# Mutating a minibinder against a MarR family regulator

The target is a DNA-binding MarR family transcriptional regulator from Pseudonocardiaceae.

Target sequence: MVAMQRGNLMIMEEHPEFTLAVRNLVLAGERFRARASRRHGLSPSALTTLASLRLAGPQSPTELAALLEITTASMTELLDKLSHLGLITRLPHPRDRRMLRIELTDAGTARITGILDEFATRLEPIAEQLNLRQRTAIMQFVQAASTRLLDPEPEPHDDIAS

Starting binder: MRRRRRLRRRIIRRFLRRMRRRVEEFLKLAYPLFDDDDDDDDDEIALKIFIKFLSFFFFILLFIAPK

The predicted pose of the binder on its target:
């Protein structure tokens, strides 16, 4: 790979088989999520909202809108739908009643937990065949990769008070 | 624009911190297992934690991919 021509085209000069495997895993995960979305009648944004509440706890509509990169108005519409389905509830913030906290209901918790369990059940036979060192290495890689893929690099002006 | 990007970054970093803590929890259980490779009960607990971690990772990672 290093000896490849370096003129007009630069492609996968390091570990291309590893990079393709990771890419294929991400695509498979998206496909699984799309199937879960259809089976449960929940949009991808709805699934992301429920998952965020399950994994990180109660959040404000502003926080959820920022996470999903949608407008606050669009987030309000989504939250209205989820509330109508009985999956979330809106509560006043304990210290500032002008702020709302979004929480899962028992039904919402059961729904998203069931979806997460579907994923776990599919992977369990594979995970059982890994030894402790392999599981450790995978967890460490996944943590590092998640950081690199999800945490945007700081912009120069992020360090400056605006 | 800048405030929304800072808020999103803060939320993502909160998820990443929770993920790191699950790895640390797993390593605490795994350290004793390096001295006893044949302990099936500890392996089952480690497997359960590993699977829960993968579920956490999977849904967080998909925040970026499907747009």
């Amino acid at each position: 790979m290093v000896a490849m021509q370096r003129g007009n085209l630069m492609i996968m000069e390091e570990h291309p088989e590893f990079t393709l495997a990771v890419r294929n895993l991400v695509l498979a995960g998206e496909r699984f999520r799309a199937r879960a979305s259809r089976r449960h009648g929940l949009s991808p944004s709805a699934l992301t909202t429920l998952a965020s509440l399950r994994l990180a706890g109660p959040q404000s509509p502003t926080e959820l809108a920022a996470l999903l990169e949608i407008t606050t108005a669009s987030m309000t519409e989504l939250l209205d739908k989820l509330s109508h389905l009985g999956l979330i509830t809106r509560l006043p913030h304990p210290r500032d009643r002008r702020m709302l906290r979004i929480e899962l209901t028992d039904a919402g918790t059961a729904r998203i937990t069931g979806i997460l369990d579907e994923f776990a059940t599919r992977l369990e036979p594979i995970a059982e065949q890994l030894n402790l060192r392999q599981r450790t290495a995978i967890m460490q890689f996944v943590q590092a990769a998640s950081t690199r893929l999800l945490d945007p690099e700081p912009e120069p002006h992020d360090d400056i008070a605006s | 624009m800048r405030r929304r990007r800072r808020l999103r970054r803060r939320i993502i970093r909160r998820f990443l911190r929770r993920m790191r803590r699950r790895v640390e929890e797993f390593l605490k259980l795994a350290y004793p297992l390096f001295d006893d490779d044949d302990d099936d009960d500890d392996d089952e607990i480690a497997l359960k934690i590993f699977i829960k971690f993968l579920s956490f990772f999977f849904f967080i990672l998909l925040f970026i991919a499907p747009k």

Every structure and binding effect described here is a computed prediction, not a measurement.

## 1. Phe58→Ile

Phe58→Ile brings a predicted decline in affinity from the starting design. In the binder's second helix, Phe58 rests against the target's Gly29, Phe32 and Phe119. Isoleucine keeps both aromatic partners but loses Gly29, suggesting that it is too short to fill the space beside that glycine. The starting design remains the current lead.

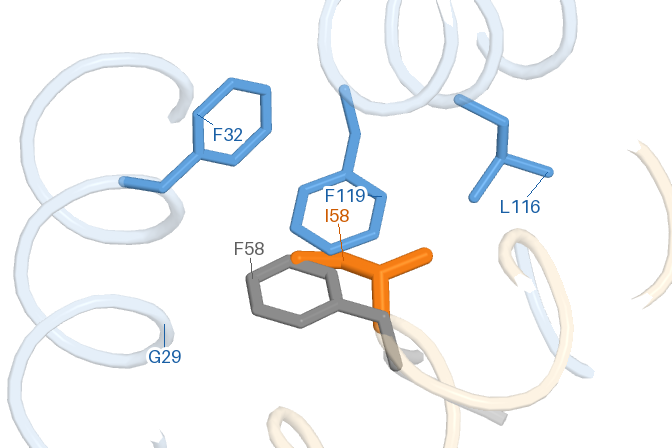
Phe58→Ile beside target Gly29, Phe32 and Phe119, with the old side chain gray, the new one orange and target residues blue. Only one of the repeated predictions is pictured each time, with dashes for its possible hydrogen bonds; the text counts only contacts that most of the models share.

## 2. Arg6→Gln

With Arg6→Gln, the binder is predicted to hold the target about as tightly as the current lead does. Arg6, early in the first helix, only grazes the target's Asp158, and glutamine finds no lasting partner. The binder's Arg9 also loses its salt bridge to Asp158, so this attachment to the target's tail seems to matter little. The mutation is not kept.

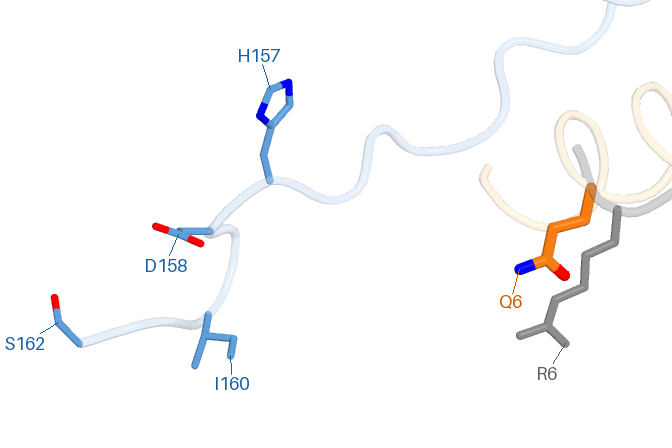
Arg6→Gln near target His157 and Asp158.

## 3. Leu47→His

Carrying Leu47→His, the binder forms a modelled interaction that roughly matches that of the current lead. Leu47, in the second helix, lies against the target's Ala127, Glu128 and Arg135. Histidine keeps the packing on Ala127 and Glu128 and hydrogen-bonds to Arg135. This partly charged patch appears to accept either kind of side chain, and leucine stays.

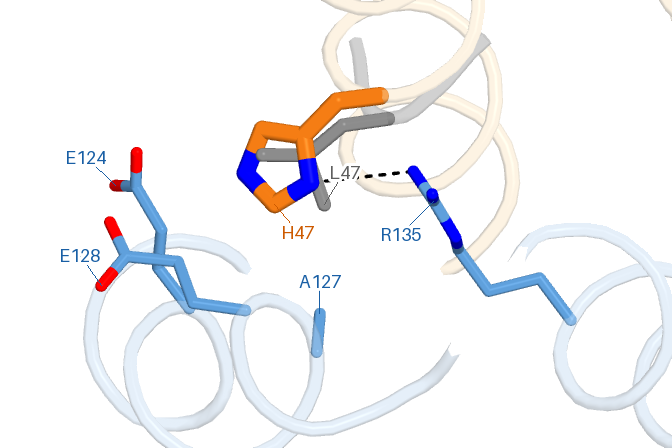
Leu47→His with target Ala127, Glu128 and Arg135.

## 4. Phe57→Arg

For Phe57→Arg, predicted binding deteriorates sharply relative to the current lead. Phe57 sits in the second helix against the target's Val142 and Ser146, while arginine keeps only Val142. Contacts also shift along the binder's first helix, where Leu7 leaves the target's Thr62 and Glu63. Trading a hydrophobic ring for a charge in greasy surroundings is the likely cost, and the mutation is dropped.

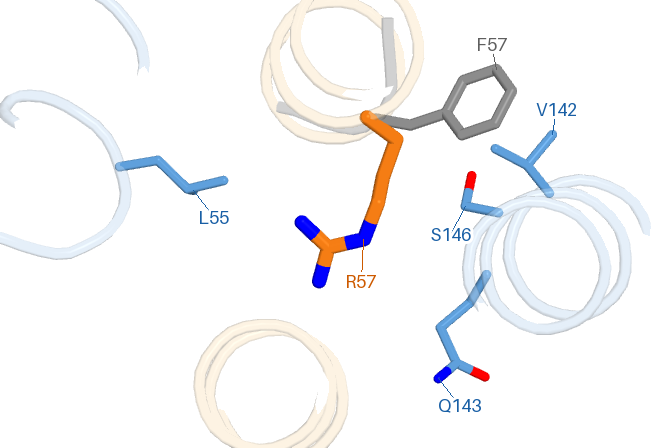
Phe57→Arg with target Val142 and Ser146.

## 5. Pro66→Lys

Pro66→Lys produces no real departure from the current lead in predicted affinity. Pro66, in the binder's terminal loop, just brushes the target's Arg33, whereas lysine settles against the target's Leu68. A flexible side chain at a chain end may gain little from such a contact. The lead is unchanged.

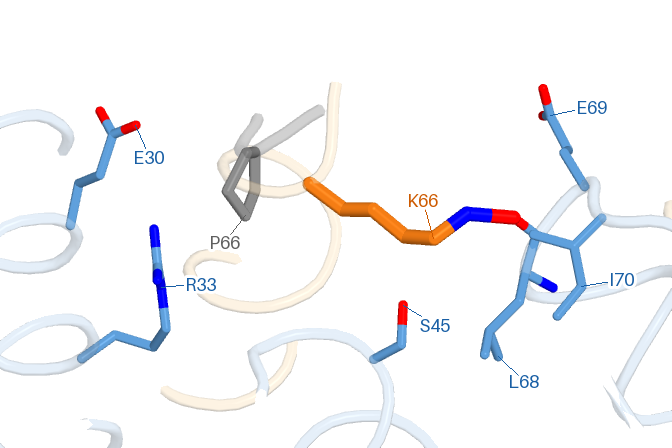
Pro66→Lys near target Arg33 and Leu68.

## 6. Phe26→Tyr

With Phe26→Tyr, the binder is predicted to grip the target more tightly. Phe26, in the first helix, covers the target's Leu132, Arg135, Thr136 and Met139, and tyrosine retains all but Leu132. Its hydroxyl may suit the polar neighbours, though no new hydrogen bond appears. Elsewhere, the binder's Phe57 gains contact with the target's Leu25, but that also happens in variants 3 and 5, so the contacts don't fully explain the gain. This variant becomes the current lead.

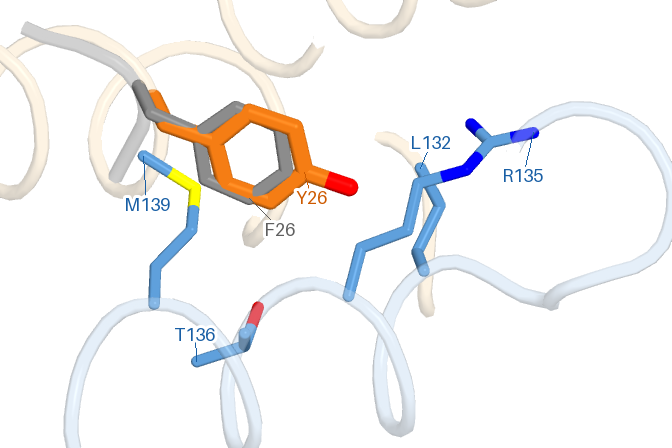
Phe26→Tyr with target Leu132, Arg135, Thr136 and Met139.

## 7. Arg4→Val and Pro66→Arg

Carrying Arg4→Val and Pro66→Arg, the binder makes a predicted interaction about as strong as the current lead's. Arg4 hydrogen-bonds to the backbone of the target's Ile70, while valine packs against the target's Ala66 instead. At the binder's other end, Arg66 adds packing on target Leu68 and hydrogen bonds to the backbone of target Leu67 and Leu68. The effects may cancel, or both ends may contribute little. Neither mutation is kept.

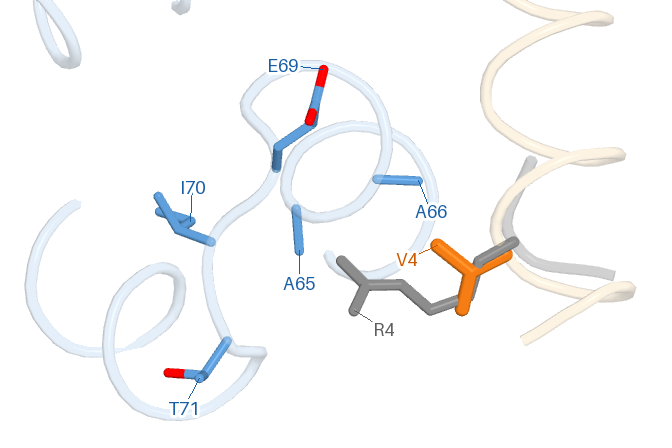
Arg4→Val near target Ala66 and Ile70.

## 8. Phe15→Leu and Phe63→Leu

For Phe15→Leu with Phe63→Leu, predicted binding improves on the current lead. In the first helix, Phe15 touches the target's Ser52, Leu55 and Ala56, and leucine keeps only Leu55. In the second helix, Leu63 meets the target's Leu67 and Leu150 just as Phe63 does. Smaller side chains might let the helices seat more comfortably, and the binder's Ser55 does now reach the target's Leu116. This variant cannot separate the two mutations, and both enter the new lead.

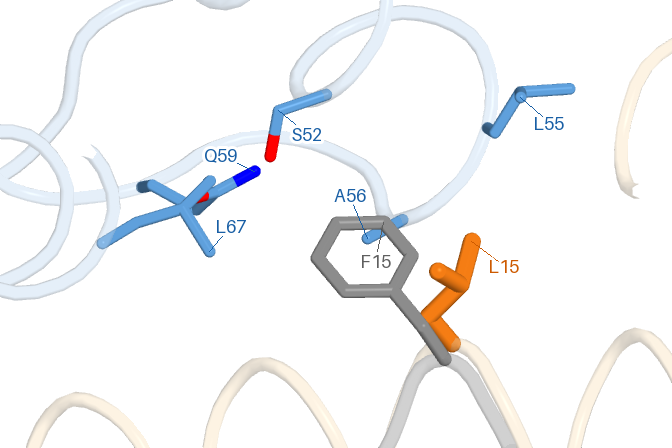
Phe15→Leu with target Ser52, Leu55 and Ala56.

## 9. Arg20→Met

Arg20→Met leaves computed affinity level with the current lead. Both side chains lie against the target's Gln143 from the first helix, and the variant adds hydrogen bonds to Gln143 from the binder's backbone at positions 16 and 20. The positive charge seems dispensable here, but with no gain, arginine stays.

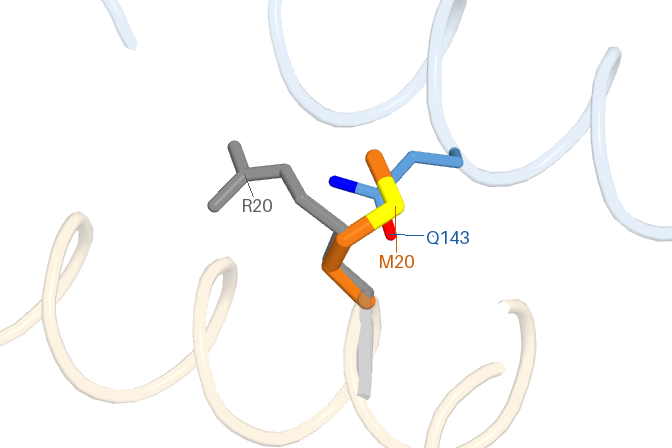
Arg20→Met beside target Gln143.

## 10. Ile11→Val and Phe53→Gln

With Ile11→Val and Phe53→Gln, the binder is expected to hold the target more loosely than the current lead. Valine preserves the first-helix contacts of Ile11 with the target's Glu63 and Leu67. In the second helix, Phe53 covers the target's Met139 and Val142, but glutamine loses Val142. A polar amide on this hydrophobic patch is a plausible cause, although the smaller valine could also contribute. Both are discarded.

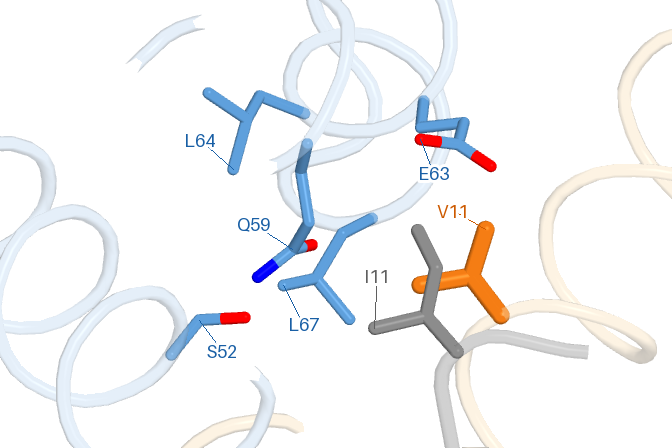
Ile11→Val with target Glu63 and Leu67.

## 11. Arg14→Pro and Leu61→Tyr

Carrying Arg14→Pro and Leu61→Tyr, the binder forms a far weaker modelled interaction than the current lead. Arg14 lightly touches the target around Ala56 and Glu63. Proline makes no lasting contact and, lacking a backbone NH, may distort the first helix. In the second helix, Leu61 nestles against the target's Val26 and Phe119, which tyrosine abandons to pack against and hydrogen-bond with target Glu30. Either mutation could explain the drop, and neither is kept.

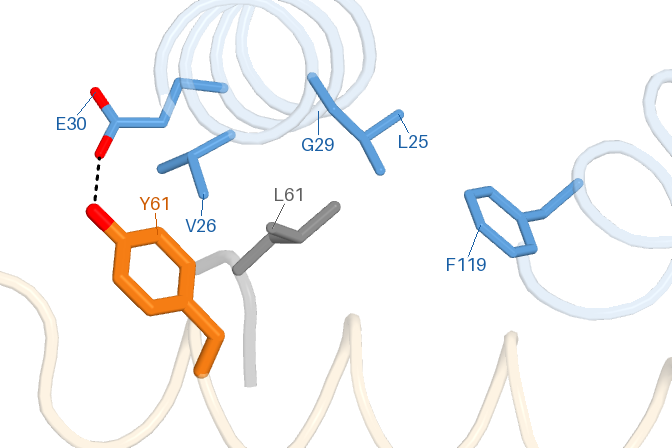
Leu61→Tyr with target Val26, Glu30 and Phe119.

## 12. Arg5→Leu and Leu15→Phe

For Arg5→Leu with Leu15→Phe, predicted binding is essentially unchanged from the current lead. Arg5 only skims the target's Asp158, and leucine has no stable partner. The restored Phe15 touches the target's Leu55, as Leu15 does. This hints that the gain in variant 8 owes more to Phe63→Leu, though the accompanying Arg5→Leu leaves some doubt. The lead stays as it is.

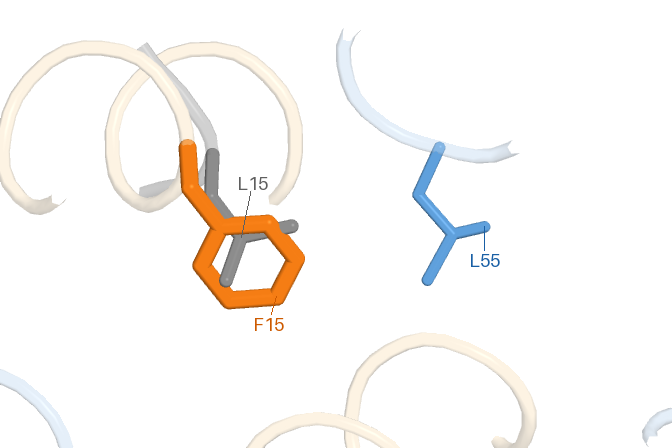
Leu15→Phe beside target Leu55.

## 13. Arg9→Leu and Phe58→Trp

Arg9→Leu with Phe58→Trp gives a predicted improvement in affinity over the current lead. In the first helix, leucine packs against the target's Asp151, which Arg9 hardly reaches. Trp58 keeps the phenylalanine's contacts with the target's Phe32, Arg33, Leu116 and Phe119, adds Gly29 and Ile115, and hydrogen-bonds to the Gly29 backbone.

Given the decline with isoleucine in variant 1, this pocket seems to favor a large aromatic ring. Tryptophan is not tested alone, however, so Leu9 may share the credit. Both mutations pass into the new lead.

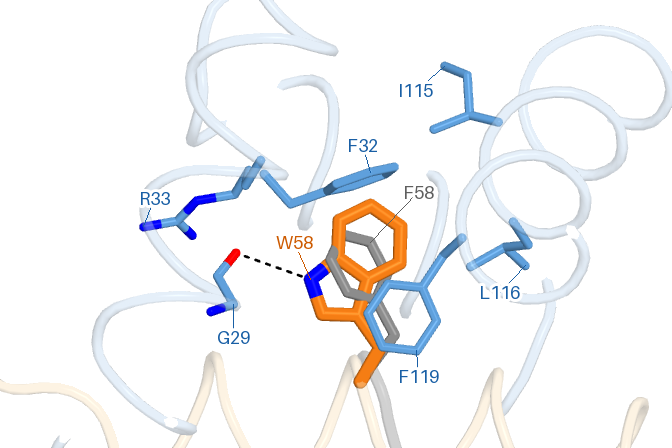
Phe58→Trp among target Gly29, Phe32, Arg33, Ile115, Leu116 and Phe119.

## 14. Leu15→His and Ile51→His

With Leu15→His and Ile51→His, the binder is predicted to bind much like the current lead. His15 keeps the contact with the target's Leu55, adds packing on Ser52 and Ala56, and hydrogen-bonds to Ser52. In the second helix, His51 swaps isoleucine's contact with target Glu124 for packing on Ala120 and a hydrogen bond to Asp117. The new bonds may only repay the cost of stripping water from polar groups. Neither histidine is kept.

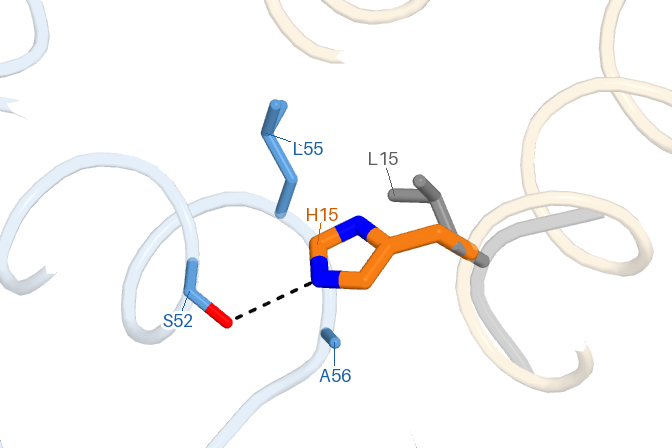
Leu15→His with target Ser52, Leu55 and Ala56.

## 15. Met19→Glu

Carrying Met19→Glu, the binder makes a much weaker predicted interaction than the current lead. Met19, midway along the first helix, leans on the target's Gln143, while glutamate finds no steady contact. Further along that helix, the binder's Arg10 loses its salt bridge to target Glu63. The size of the drop suggests a penalty for placing an unpaired charge in the interface. Methionine stays.

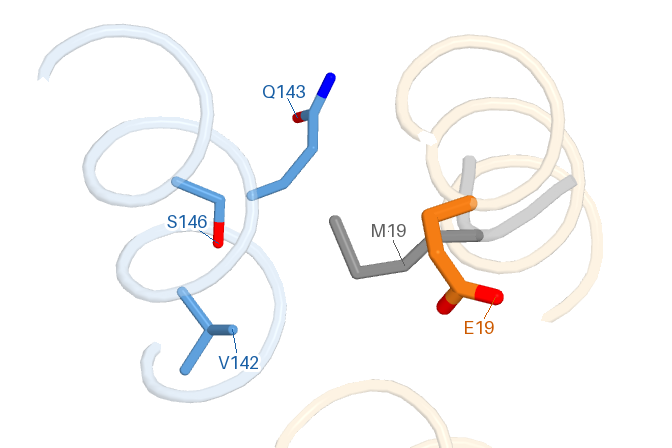
Met19→Glu near target Val142, Gln143 and Ser146.

## 16. Arg22→Phe and Phe57→Val

For Arg22→Phe with Phe57→Val, predicted binding falls below that of the current lead. Position 22, in the first helix, only grazes the target's Met139 with either side chain. Phe57 by now spans the target's Leu25, Phe119 and Val142, and valine reaches only Val142. Together with variant 4, this suggests that position 57 needs both bulk and hydrophobicity, although Arg22→Phe may play a part. Both are dropped.

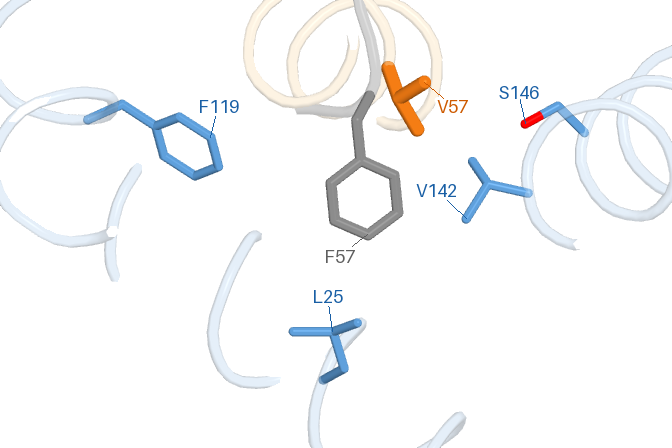
Phe57→Val with target Leu25, Phe119 and Val142.

## The resulting design

The best design overall is variant 13, which carries Arg9→Leu, Phe15→Leu, Phe26→Tyr, Phe58→Trp and Phe63→Leu. It is predicted to bind far better than the starting design, with a confidently modelled interface.

Final binder: MRRRRRLRLRIIRRLLRRMRRRVEEYLKLAYPLFDDDDDDDDDEIALKIFIKFLSFFWFILLLIAPK

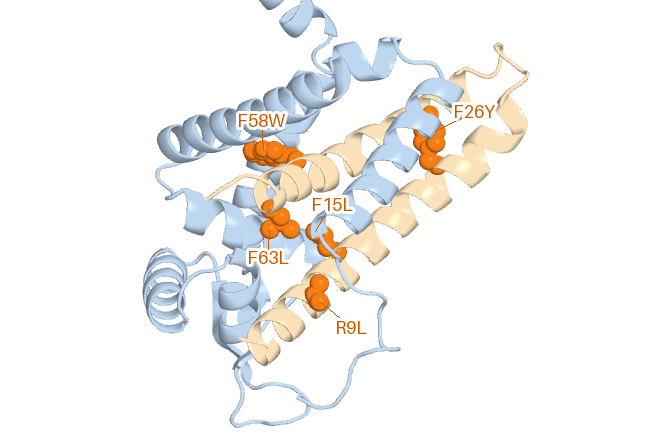
The final complex, with the target pale blue, the binder pale orange and side chains that differ from the start as orange spheres.

## What this target wants from a binder

The predictions favor a hydrophobic face on the binder's second helix. Large aromatics suit its centre: Phe57 against the target's Leu25, Phe119 and Val142, and Trp58 in the pocket lined by target Gly29, Phe32, Ile115 and Phe119. Around them, the paired variants support the binder's Phe53, Leu61 and Leu63, with less certainty about each.

On the first helix, the models favor tyrosine at position 26, over the target's Arg135, Thr136 and Met139, and methionine over glutamate at 19. Binder positions 6, 15, 20, 47 and 66 appear tolerant, and extra hydrogen bonds at such sites bring no clear predicted gain.

The predictions argue against a charge like Arg57 or Glu19 and against shrinking the rings at 57 and 58. More tentatively, they disfavor a polar residue at 53, tyrosine at 61 and proline within the first helix.